# Designing a minibinder for a bacterial isochorismatase

An arginine projects from a helix near the C-terminus of the target, the bacterial isochorismatase 2,3-dihydro-2,3-dihydroxybenzoate synthetase. A second arginine, small nonpolar side chains and polar groups fill out the site, which faces a 65-residue helical binder. Every structure and binding effect here is computed, and none is measured.

Target sequence: MALPKSVSYPMPTDLPENTVDWTIDPRRAVLLVHDMQEYFVRAFDRTADPLATVVPNIDTIRQSAYEAGIPVVYTAQPGDQDPAERALLTDFWGPGLADDPALTSVVAELAPREDDVQLTKWRYSAFIRTDLRERMHAWGRDQLVVTGVYAHIGCLSTALDGFMRDVQVFVVADGVADFSRREHTEALQYLAARCAAVVPAADAVRRLRTGALSVSG

Starting binder: MREEVIAFLRRAAGRDPEAELLLINGQLNPAYRATPYYQLLLRRALMRHLGLSPEEAERVARAFR

The predicted pose of the binder on its target:
């Protein structure tokens, strides 16, 4: 199945009711910027919603994380994946992206900083074949704030997997994007009902910034 | 007009996380103010906190772009 092209749709505004009452705590949180690579972003019309909103929202969330000393983690799929390593993904998606910086790079607006953690993405979940959980443990952090693409695939899978690893996952409703409004909305409904808290970017920004408020100033 | 909207967002930001996001995103990159979602949220904040009619909120938000 090839990636869609020129995707645009109105950002969902009616968020599902959360089953849990979790709140983002800047002392416990890690920000995930999930697969915001040129290859995956080119599915969208970048001048229209949802992507035109998602990029600035992620940028603002990560600035808030930086100000509060919160780790920022990127995932990115490698180019020219060995078929043996890519395995069953080829059956759904073909051989994957070429090893070309024009495709593999995170979009310029969200370029990782030198101190950011960059993990190689091998499967739908960011936890699979990475040391993400180990890093979270070493930091003493058990909350993951998920942004990026695509809401019903990698974002959803990461949230479900994190939940099963005793991580409280927050999926940012207007910090993720998908192939269609329907798939975006359905992913949020599943997440809120089963394994995550769905929060707006405004809440994520507000909560993460409270970590900076503990600094005299 | 722009300064008045910025002043409004600053006043609302303490009690309205959406107003806070609008303020931050608009300062980070003014081009973000033109997106349909930003415009939607700004109209909502104007109506909620200043009691503007939908028509007046649209006029004010469009001018802020």
């Amino acid at each position: 199945m090839a990636l869609p092209k020129s995707v645009s749709y109105p950002m969902p505004t009616d968020l599902p009711e959360n089953t849990v009452d979790w709140t983002i705590d800047p002392r416990r949180a890690v920000l995930l910027v999930h697969d915001m690579q040129e290859y995956f972003v080119r599915a969208f019309d970048r001048t229209a919603d949802p992507l035109a909103t998602v990029v600035p929202n992620i940028d603002t969330i990560r600035q808030s994380a930086y100000e509060a000393g919160i780790p920022v983690v990127y995932t990115a799929q490698p180019g020219d994946q060995d078929p043996a390593e890519r395995a069953l993904l080829t059956d759904f998606w073909g051989p994957g992206l070429a090893d070309d910086p024009a495709l593999t790079s995170v979009v310029a607006e969200l370029a990782p900083r030198e101190d950011d953690v960059q993990l190689t993405k091998w499967r739908y979940s960011a936890f699979i074949r990475t040391d993400l959980r180990e890093r979270m443990h070493a930091w003493g952090r058990d909350q993951l704030v998920v942004t990026g693409v695509y809401a019903h695939i990698g974002c959803l899978s990461t949230a479900l997997d994190g939940f099963m690893r005793d991580v409280q996952v927050f999926v940012v409703a207007d910090g993720v994007a998908d192939f269609s409004r329907r798939e975006h909305t359905e992913a949020l409904q599943y997440l809120a009902a089963r394994c995550a808290a769905v929060v707006p970017a405004a809440d994520a920004v507000r909560r993460l910034r409270t970590g900076a408020l503990s600094v005299s100033g | 007009m722009r300064e008045e909207v910025i002043a409004f967002l600053r006043r609302a930001a303490g009690r309205d996380p959406e107003a806070e996001l609008l303020l931050i995103n608009g300062q980070l990159n003014p081009a973000y103010r033109a997106t349909p979602y930003y415009q939607l949220l700004l109209r909502r904040a104007l109506m909620r906190h200043l009691g503007l009619s939908p028509e007046e909120a649209e006029r004010v938000a469009r001018a802020f772009r």

All replacements are in the binder. Each mutant is compared with the parent sequence, the best design up to that point.

## Phenylalanine in place of Leu21, arginine in place of Gln27, asparagine in place of His49

Leu21 rests against target Ala202, while Gln27 and His49 make no lasting contact. Do these replacements help the binder stick?

Result: No, predicted binding is far worse. No reliable complex emerges, so contacts cannot show which replacement is responsible.

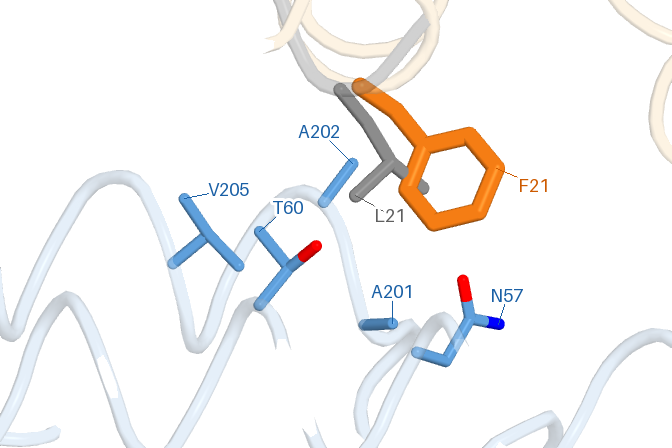
Phenylalanine (orange) in place of Leu21 (gray), overlaid on the parent pose near target Thr60, Ala202 and Val205 (blue). In every panel, a dashed line is a polar contact in that particular model; the text follows the consensus of the predictions, so the two can differ.

## Lysine in place of Leu21, aspartate in place of Tyr37

Leu21 meets target Ala202. Tyr37 lies against target Met11, Thr13, Thr53 and Asp174, with hydrogen bonds to Asp174 and, through backbone, Asp49. Does this pair damage binding?

Result: It does; predicted binding suffers badly and the placement becomes uncertain. Lysine probably suits the nonpolar contact poorly, and aspartate may repel the target's aspartates.

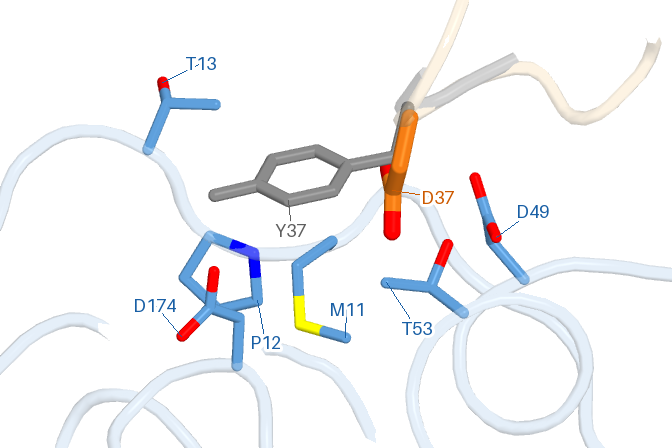
Aspartate in place of Tyr37, overlaid on the parent pose near target Met11, Asp49 and Asp174.

## Phenylalanine in place of Leu21, glutamine in place of Asn25

Beside Leu21's contact with target Ala202, Asn25 hydrogen-bonds to target Asn57 and Thr60. What consequence do these larger side chains have?

Result: Essentially none; predicted binding is unchanged. Phe21 reaches target Thr60, Ala201, Ala202 and Val205. Gln25 keeps the hydrogen bonds and adds one to the target's Pro56 backbone. Losses elsewhere, including binder Glu20's salt bridge to target Arg209, may offset the gains.

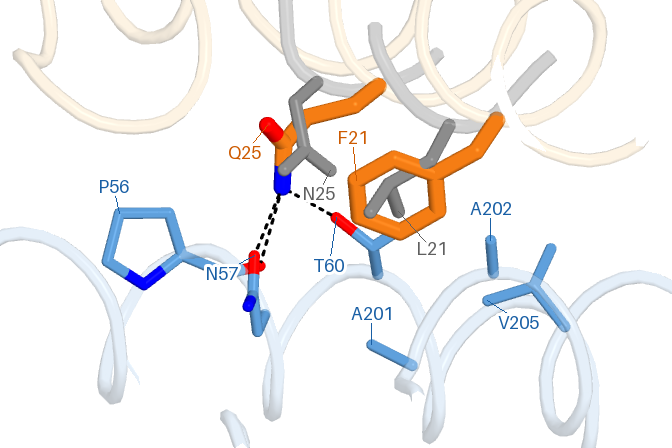
Phenylalanine in place of Leu21 and glutamine in place of Asn25, with target Pro56, Asn57, Thr60 and Val205.

## Proline in place of Ala13, glutamate in place of Leu40

Ala13 makes a backbone hydrogen bond with target Arg206, and Leu40 grazes target Thr13. Which direction does binding move?

Result: Steeply downward in the prediction, with no dependable pose. Proline may distort the first helix, though the new charge could also contribute.

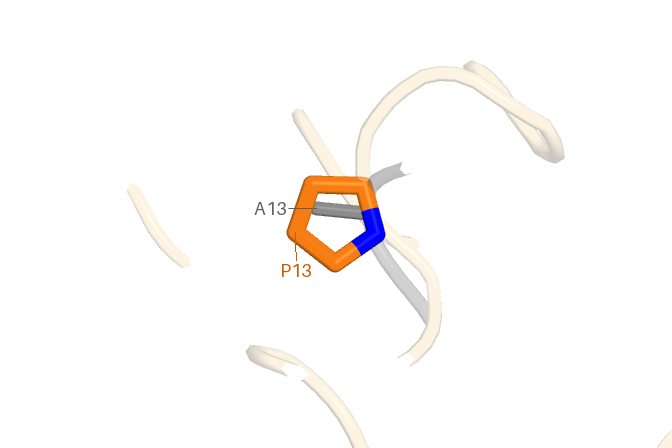
Proline in place of Ala13, with no target residue close enough to draw.

## Histidine in place of Leu28, phenylalanine in place of Tyr32, lysine in place of Pro36

Leu28 leans on target Asp59, Tyr32 covers target Pro56, and Pro36 brushes target Asp49. Does this mutant stick better?

Result: No, it is predicted to bind much worse and finds no convincing position. Disturbed packing around target Pro56 and Asp59 is one possible cause.

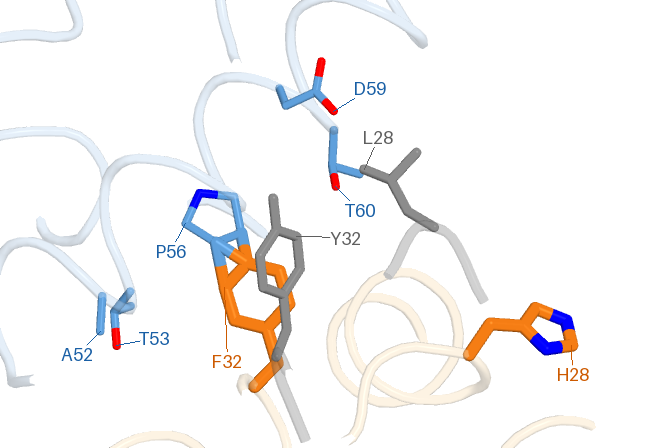
Histidine in place of Leu28 and phenylalanine in place of Tyr32, near target Pro56 and Asp59.

## Phenylalanine in place of Leu21, alanine in place of Leu40, glutamate in place of Met47

Leu21 touches target Ala202, Leu40 skims target Thr13, and Met47 has no regular partner. Is binding damaged?

Result: It is; modelled binding suffers greatly, leaving the complex uncertain. Removing nonpolar bulk from the fourth helix might weaken the binder's own fold.

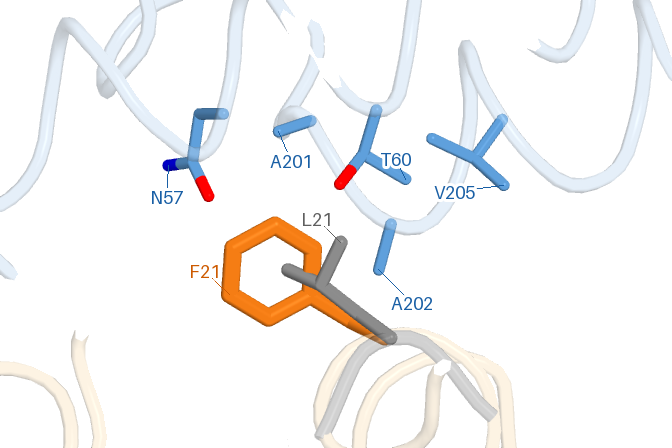
Phenylalanine in place of Leu21, overlaid on the parent pose near target Ala201, Ala202 and Val205.

## Phenylalanine in place of Leu21, glutamine in place of Asn25, arginine in place of Gln27

Leu21 contacts target Ala202, Asn25 bonds to target Asn57 and Thr60, and Gln27 has no steady partner. What follows for binding?

Result: Predicted binding becomes much stronger, and this mutant becomes the parent sequence. Phe21 spreads across target Asn57, Thr60, Ala201, Ala202 and Val205. Gln25 retains the hydrogen bonds, lies against target Pro56 and bonds to its backbone. Binder Glu20 again loses target Arg209.

Only Arg27 separates this mutant from the earlier Phe21–Gln25 pair, so it matters in this combination. It makes no lasting target contact, however, and the contacts do not explain its effect.

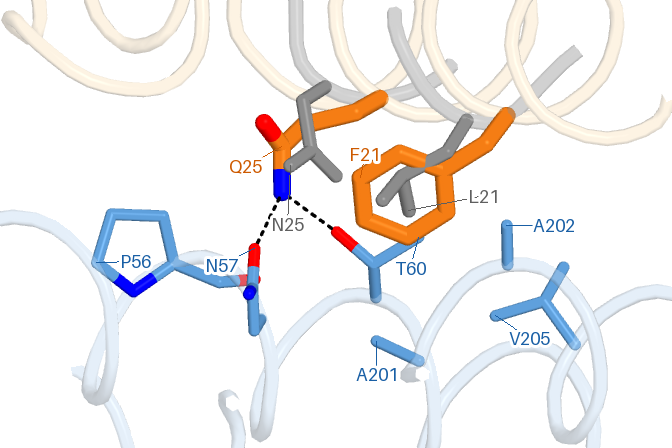
Phenylalanine in place of Leu21 and glutamine in place of Asn25, beside target Pro56, Asn57, Thr60 and Ala202.

## Phenylalanine in place of Gly26, alanine in place of Thr35

Gly26 has no steady target contact, and Thr35, in a loop, brushes target Ala52 and Pro56. Which way does binding go?

Result: Upward in the prediction, so both replacements join the parent sequence. Phe26 makes no consistent contact, and Ala35 just reaches target Thr53. Binder Pro17 regains target Ala202, Glu20 regains Arg209, and Gln25 settles against Thr60 but loses its bond to Asn57. Binder Leu28 loosens its contacts. Losing a flexible glycine may steady the helix, but neither replacement is tested alone.

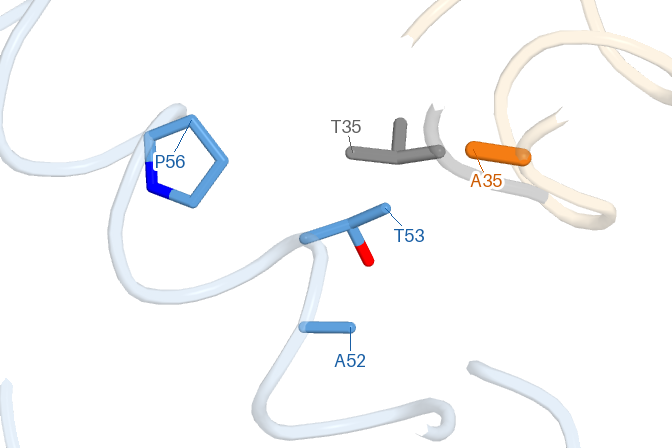
Alanine in place of Thr35, near target Ala52, Thr53 and Pro56.

## Histidine in place of Asp16, tyrosine in place of Phe21

Asp16 grazes target Arg206, while Phe21 fills the patch around target Ala202 and Val205. Does the binder now hold on better?

Result: No, computed binding is far worse, without a trustworthy pose. Tyrosine's hydroxyl may crowd the patch, and histidine removes a negative charge near the arginine.

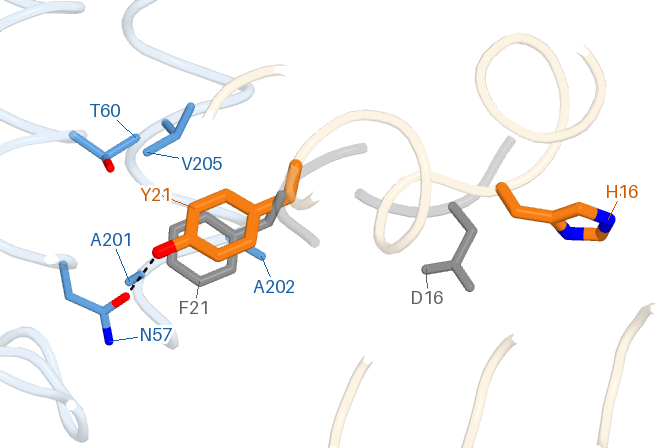
Tyrosine in place of Phe21 and histidine in place of Asp16, with target Asn57, Thr60 and Val205.

## Asparagine in place of Phe21, methionine in place of Tyr37, lysine in place of Leu40

Phe21 covers the target's Ala202 patch, Tyr37 bonds to target Asp174, and Leu40 now rests on target Thr13. Do these replacements harm binding?

Result: They do; predicted binding suffers severely and no clear complex forms. Losing both aromatic rings probably strips away much of the packing.

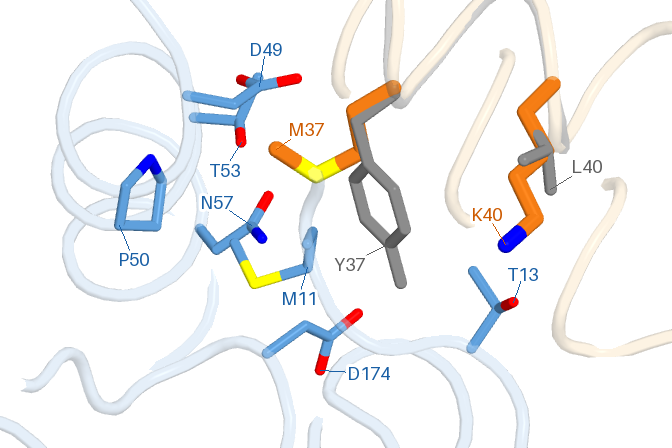
Methionine in place of Tyr37 and lysine in place of Leu40, overlaid on the parent pose near target Thr13 and Asp174.

## Arginine in place of Glu20, alanine in place of Gln25

Glu20 forms salt bridges with target Arg206 and Arg209. Gln25 bonds to target Thr60 and the Pro56 backbone. What is the consequence?

Result: Modelled binding becomes much weaker, and the pose is unreliable. Arginine likely repels the target's arginines, while alanine has no side chain capable of hydrogen bonding.

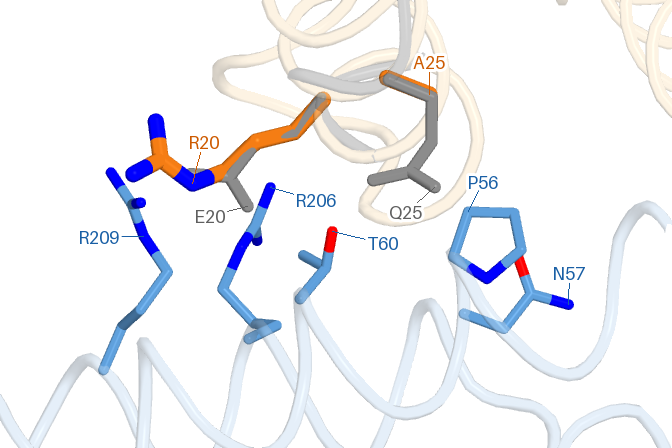
Arginine in place of Glu20 and alanine in place of Gln25, overlaid on the parent pose near target Thr60, Arg206 and Arg209.

## Glutamine in place of Asp16, leucine in place of Phe21

Asp16 lightly touches target Arg206, and Phe21 spans target Asn57, Thr60 and the Ala202 patch. Where does binding move?

Result: Far downward in the prediction, with no settled placement. Leucine, the starting residue, may fill this patch less fully, but the lost charge at position 16 could matter too.

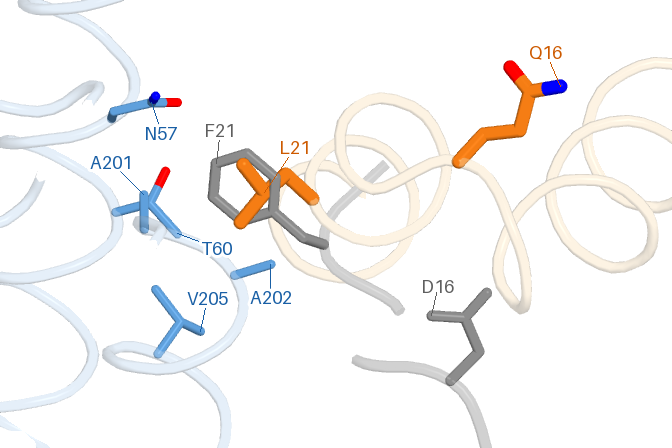
Leucine in place of Phe21 and glutamine in place of Asp16, with target Thr60, Ala202 and Val205.

## Methionine in place of both Pro17 and Phe21, histidine in place of Pro36

Pro17 sits against target Ala202 and Arg206, Phe21 covers the adjoining patch, and Pro36 skims target Asp49. Does binding improve?

Result: No, it is predicted to be much worse, and the docking is doubtful. Flexible methionines may fit less snugly than rigid rings.

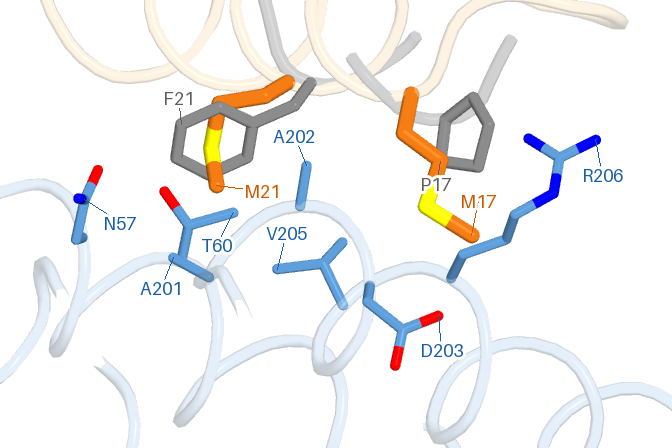
Methionine in place of Pro17 and Phe21, near target Ala202, Val205 and Arg206.

## Aspartate in place of Glu18, phenylalanine in place of Glu20, tryptophan in place of Tyr37

Glu18 brushes target Ala202, Glu20 pairs with the target arginines, and Tyr37 bonds to target Asp174. Does binding suffer?

Result: It does, heavily, in a prediction that gives no firm pose. Phenylalanine cannot form salt bridges, and tryptophan may be too bulky for the tyrosine's site.

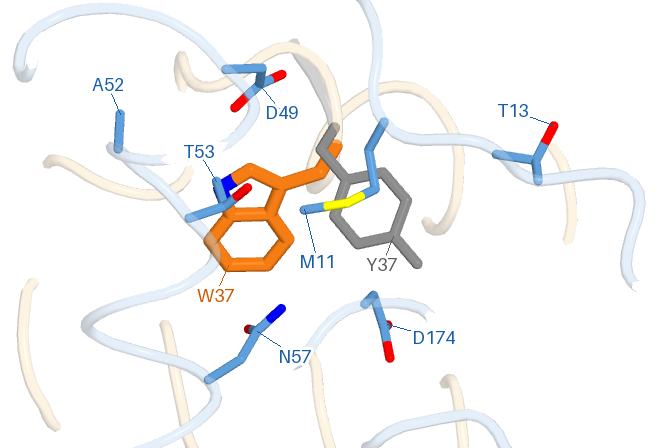
Tryptophan in place of Tyr37, overlaid on the parent pose near target Met11, Thr53 and Asp174.

## Glutamine in place of Glu20, lysine in place of Pro36, asparagine in place of Arg44

Glu20 bridges target Arg206 and Arg209. Pro36 and Arg44 graze target Asp49 and Thr13, respectively. What effect do these replacements have?

Result: Predicted binding becomes far weaker. Gln20 only brushes target Arg206, Lys36 and Asn44 make no lasting contact, and binder Gln25 loses its bond to target Pro56. Glutamine resembles glutamate in shape, which points to the missing charge, although the other replacements may contribute.

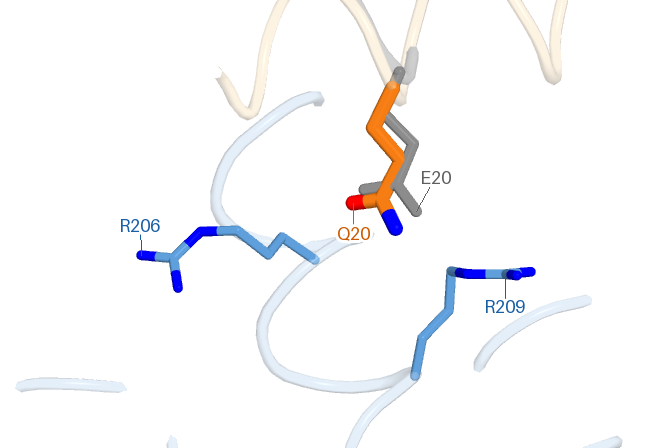
Glutamine in place of Glu20, facing target Arg206 and Arg209.

## Lysine in place of Glu20, glycine in place of Leu28

Glu20 pairs with the target arginines, and Leu28 now just reaches target Thr60. In which direction does binding shift?

Result: Sharply downward in the model, with no credible pose. Lysine presumably meets like charges, and glycine may loosen the helix.

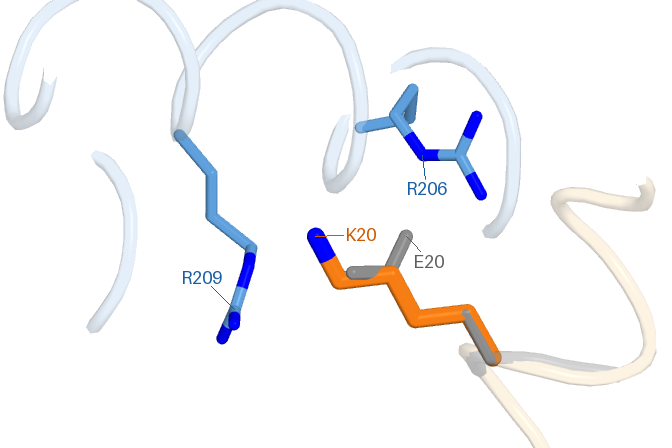
Lysine in place of Glu20, overlaid on the parent pose beside target Arg206 and Arg209.

## Leucine in place of Glu20, lysine in place of Pro36, asparagine in place of Arg44

Glu20 engages both target arginines, while Pro36 and Arg44 make glancing contact with target Asp49 and Thr13. Does this mutant stick better?

Result: No, predicted binding is far worse. Unlike its Gln20 counterpart, it also lacks a reliable pose, suggesting that a nonpolar side chain suits the arginines even less.

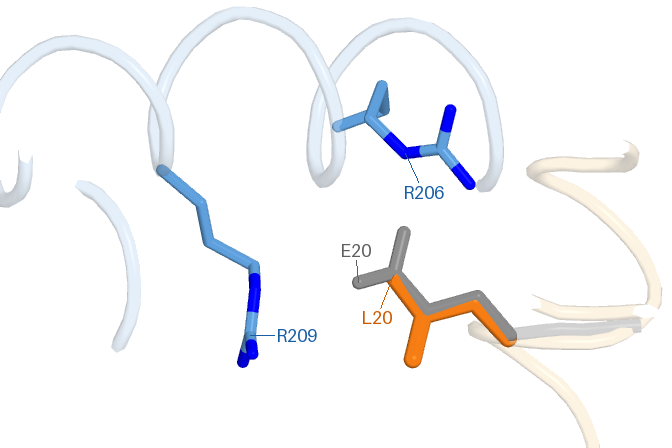
Leucine in place of Glu20, overlaid on the parent pose beside target Arg206 and Arg209.

## What this target asks of a binder

The best design carries Phe21, Gln25, Phe26, Arg27 and Ala35. It is predicted to bind far better than the starting binder, with a confidently modelled interface.

Best binder: MREEVIAFLRRAAGRDPEAEFLLIQFRLNPAYRAAPYYQLLLRRALMRHLGLSPEEAERVARAFR

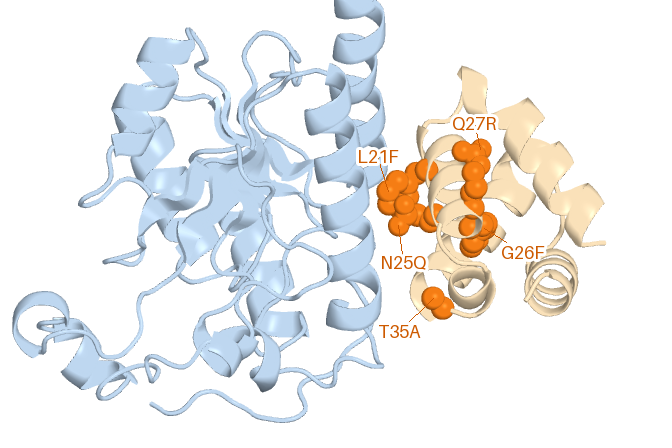
The whole complex, with the target pale blue, the binder pale orange and the replaced side chains as orange spheres.

The predictions favor glutamate at binder position 20, facing target Arg206 and Arg209, and phenylalanine at 21, covering the patch around target Ala202 and Val205. Glutamine at 25 reaches target Thr60 and the Pro56 backbone, while tyrosine at 37 combines broad packing with a hydrogen bond to target Asp174. Phe21 and Gln25 bring a predicted gain only when joined by Arg27, and the Phe26–Ala35 pair adds more despite little direct contact.

Binder Ala13, Pro17, Ile24, Tyr32, Tyr38 and Leu40 complete the interface. The predictions argue against neutral or positive residues at 20, giving up the favored rings at 21 and 37, and adding charge at 40. Since every mutant combines replacements, these preferences remain inferences.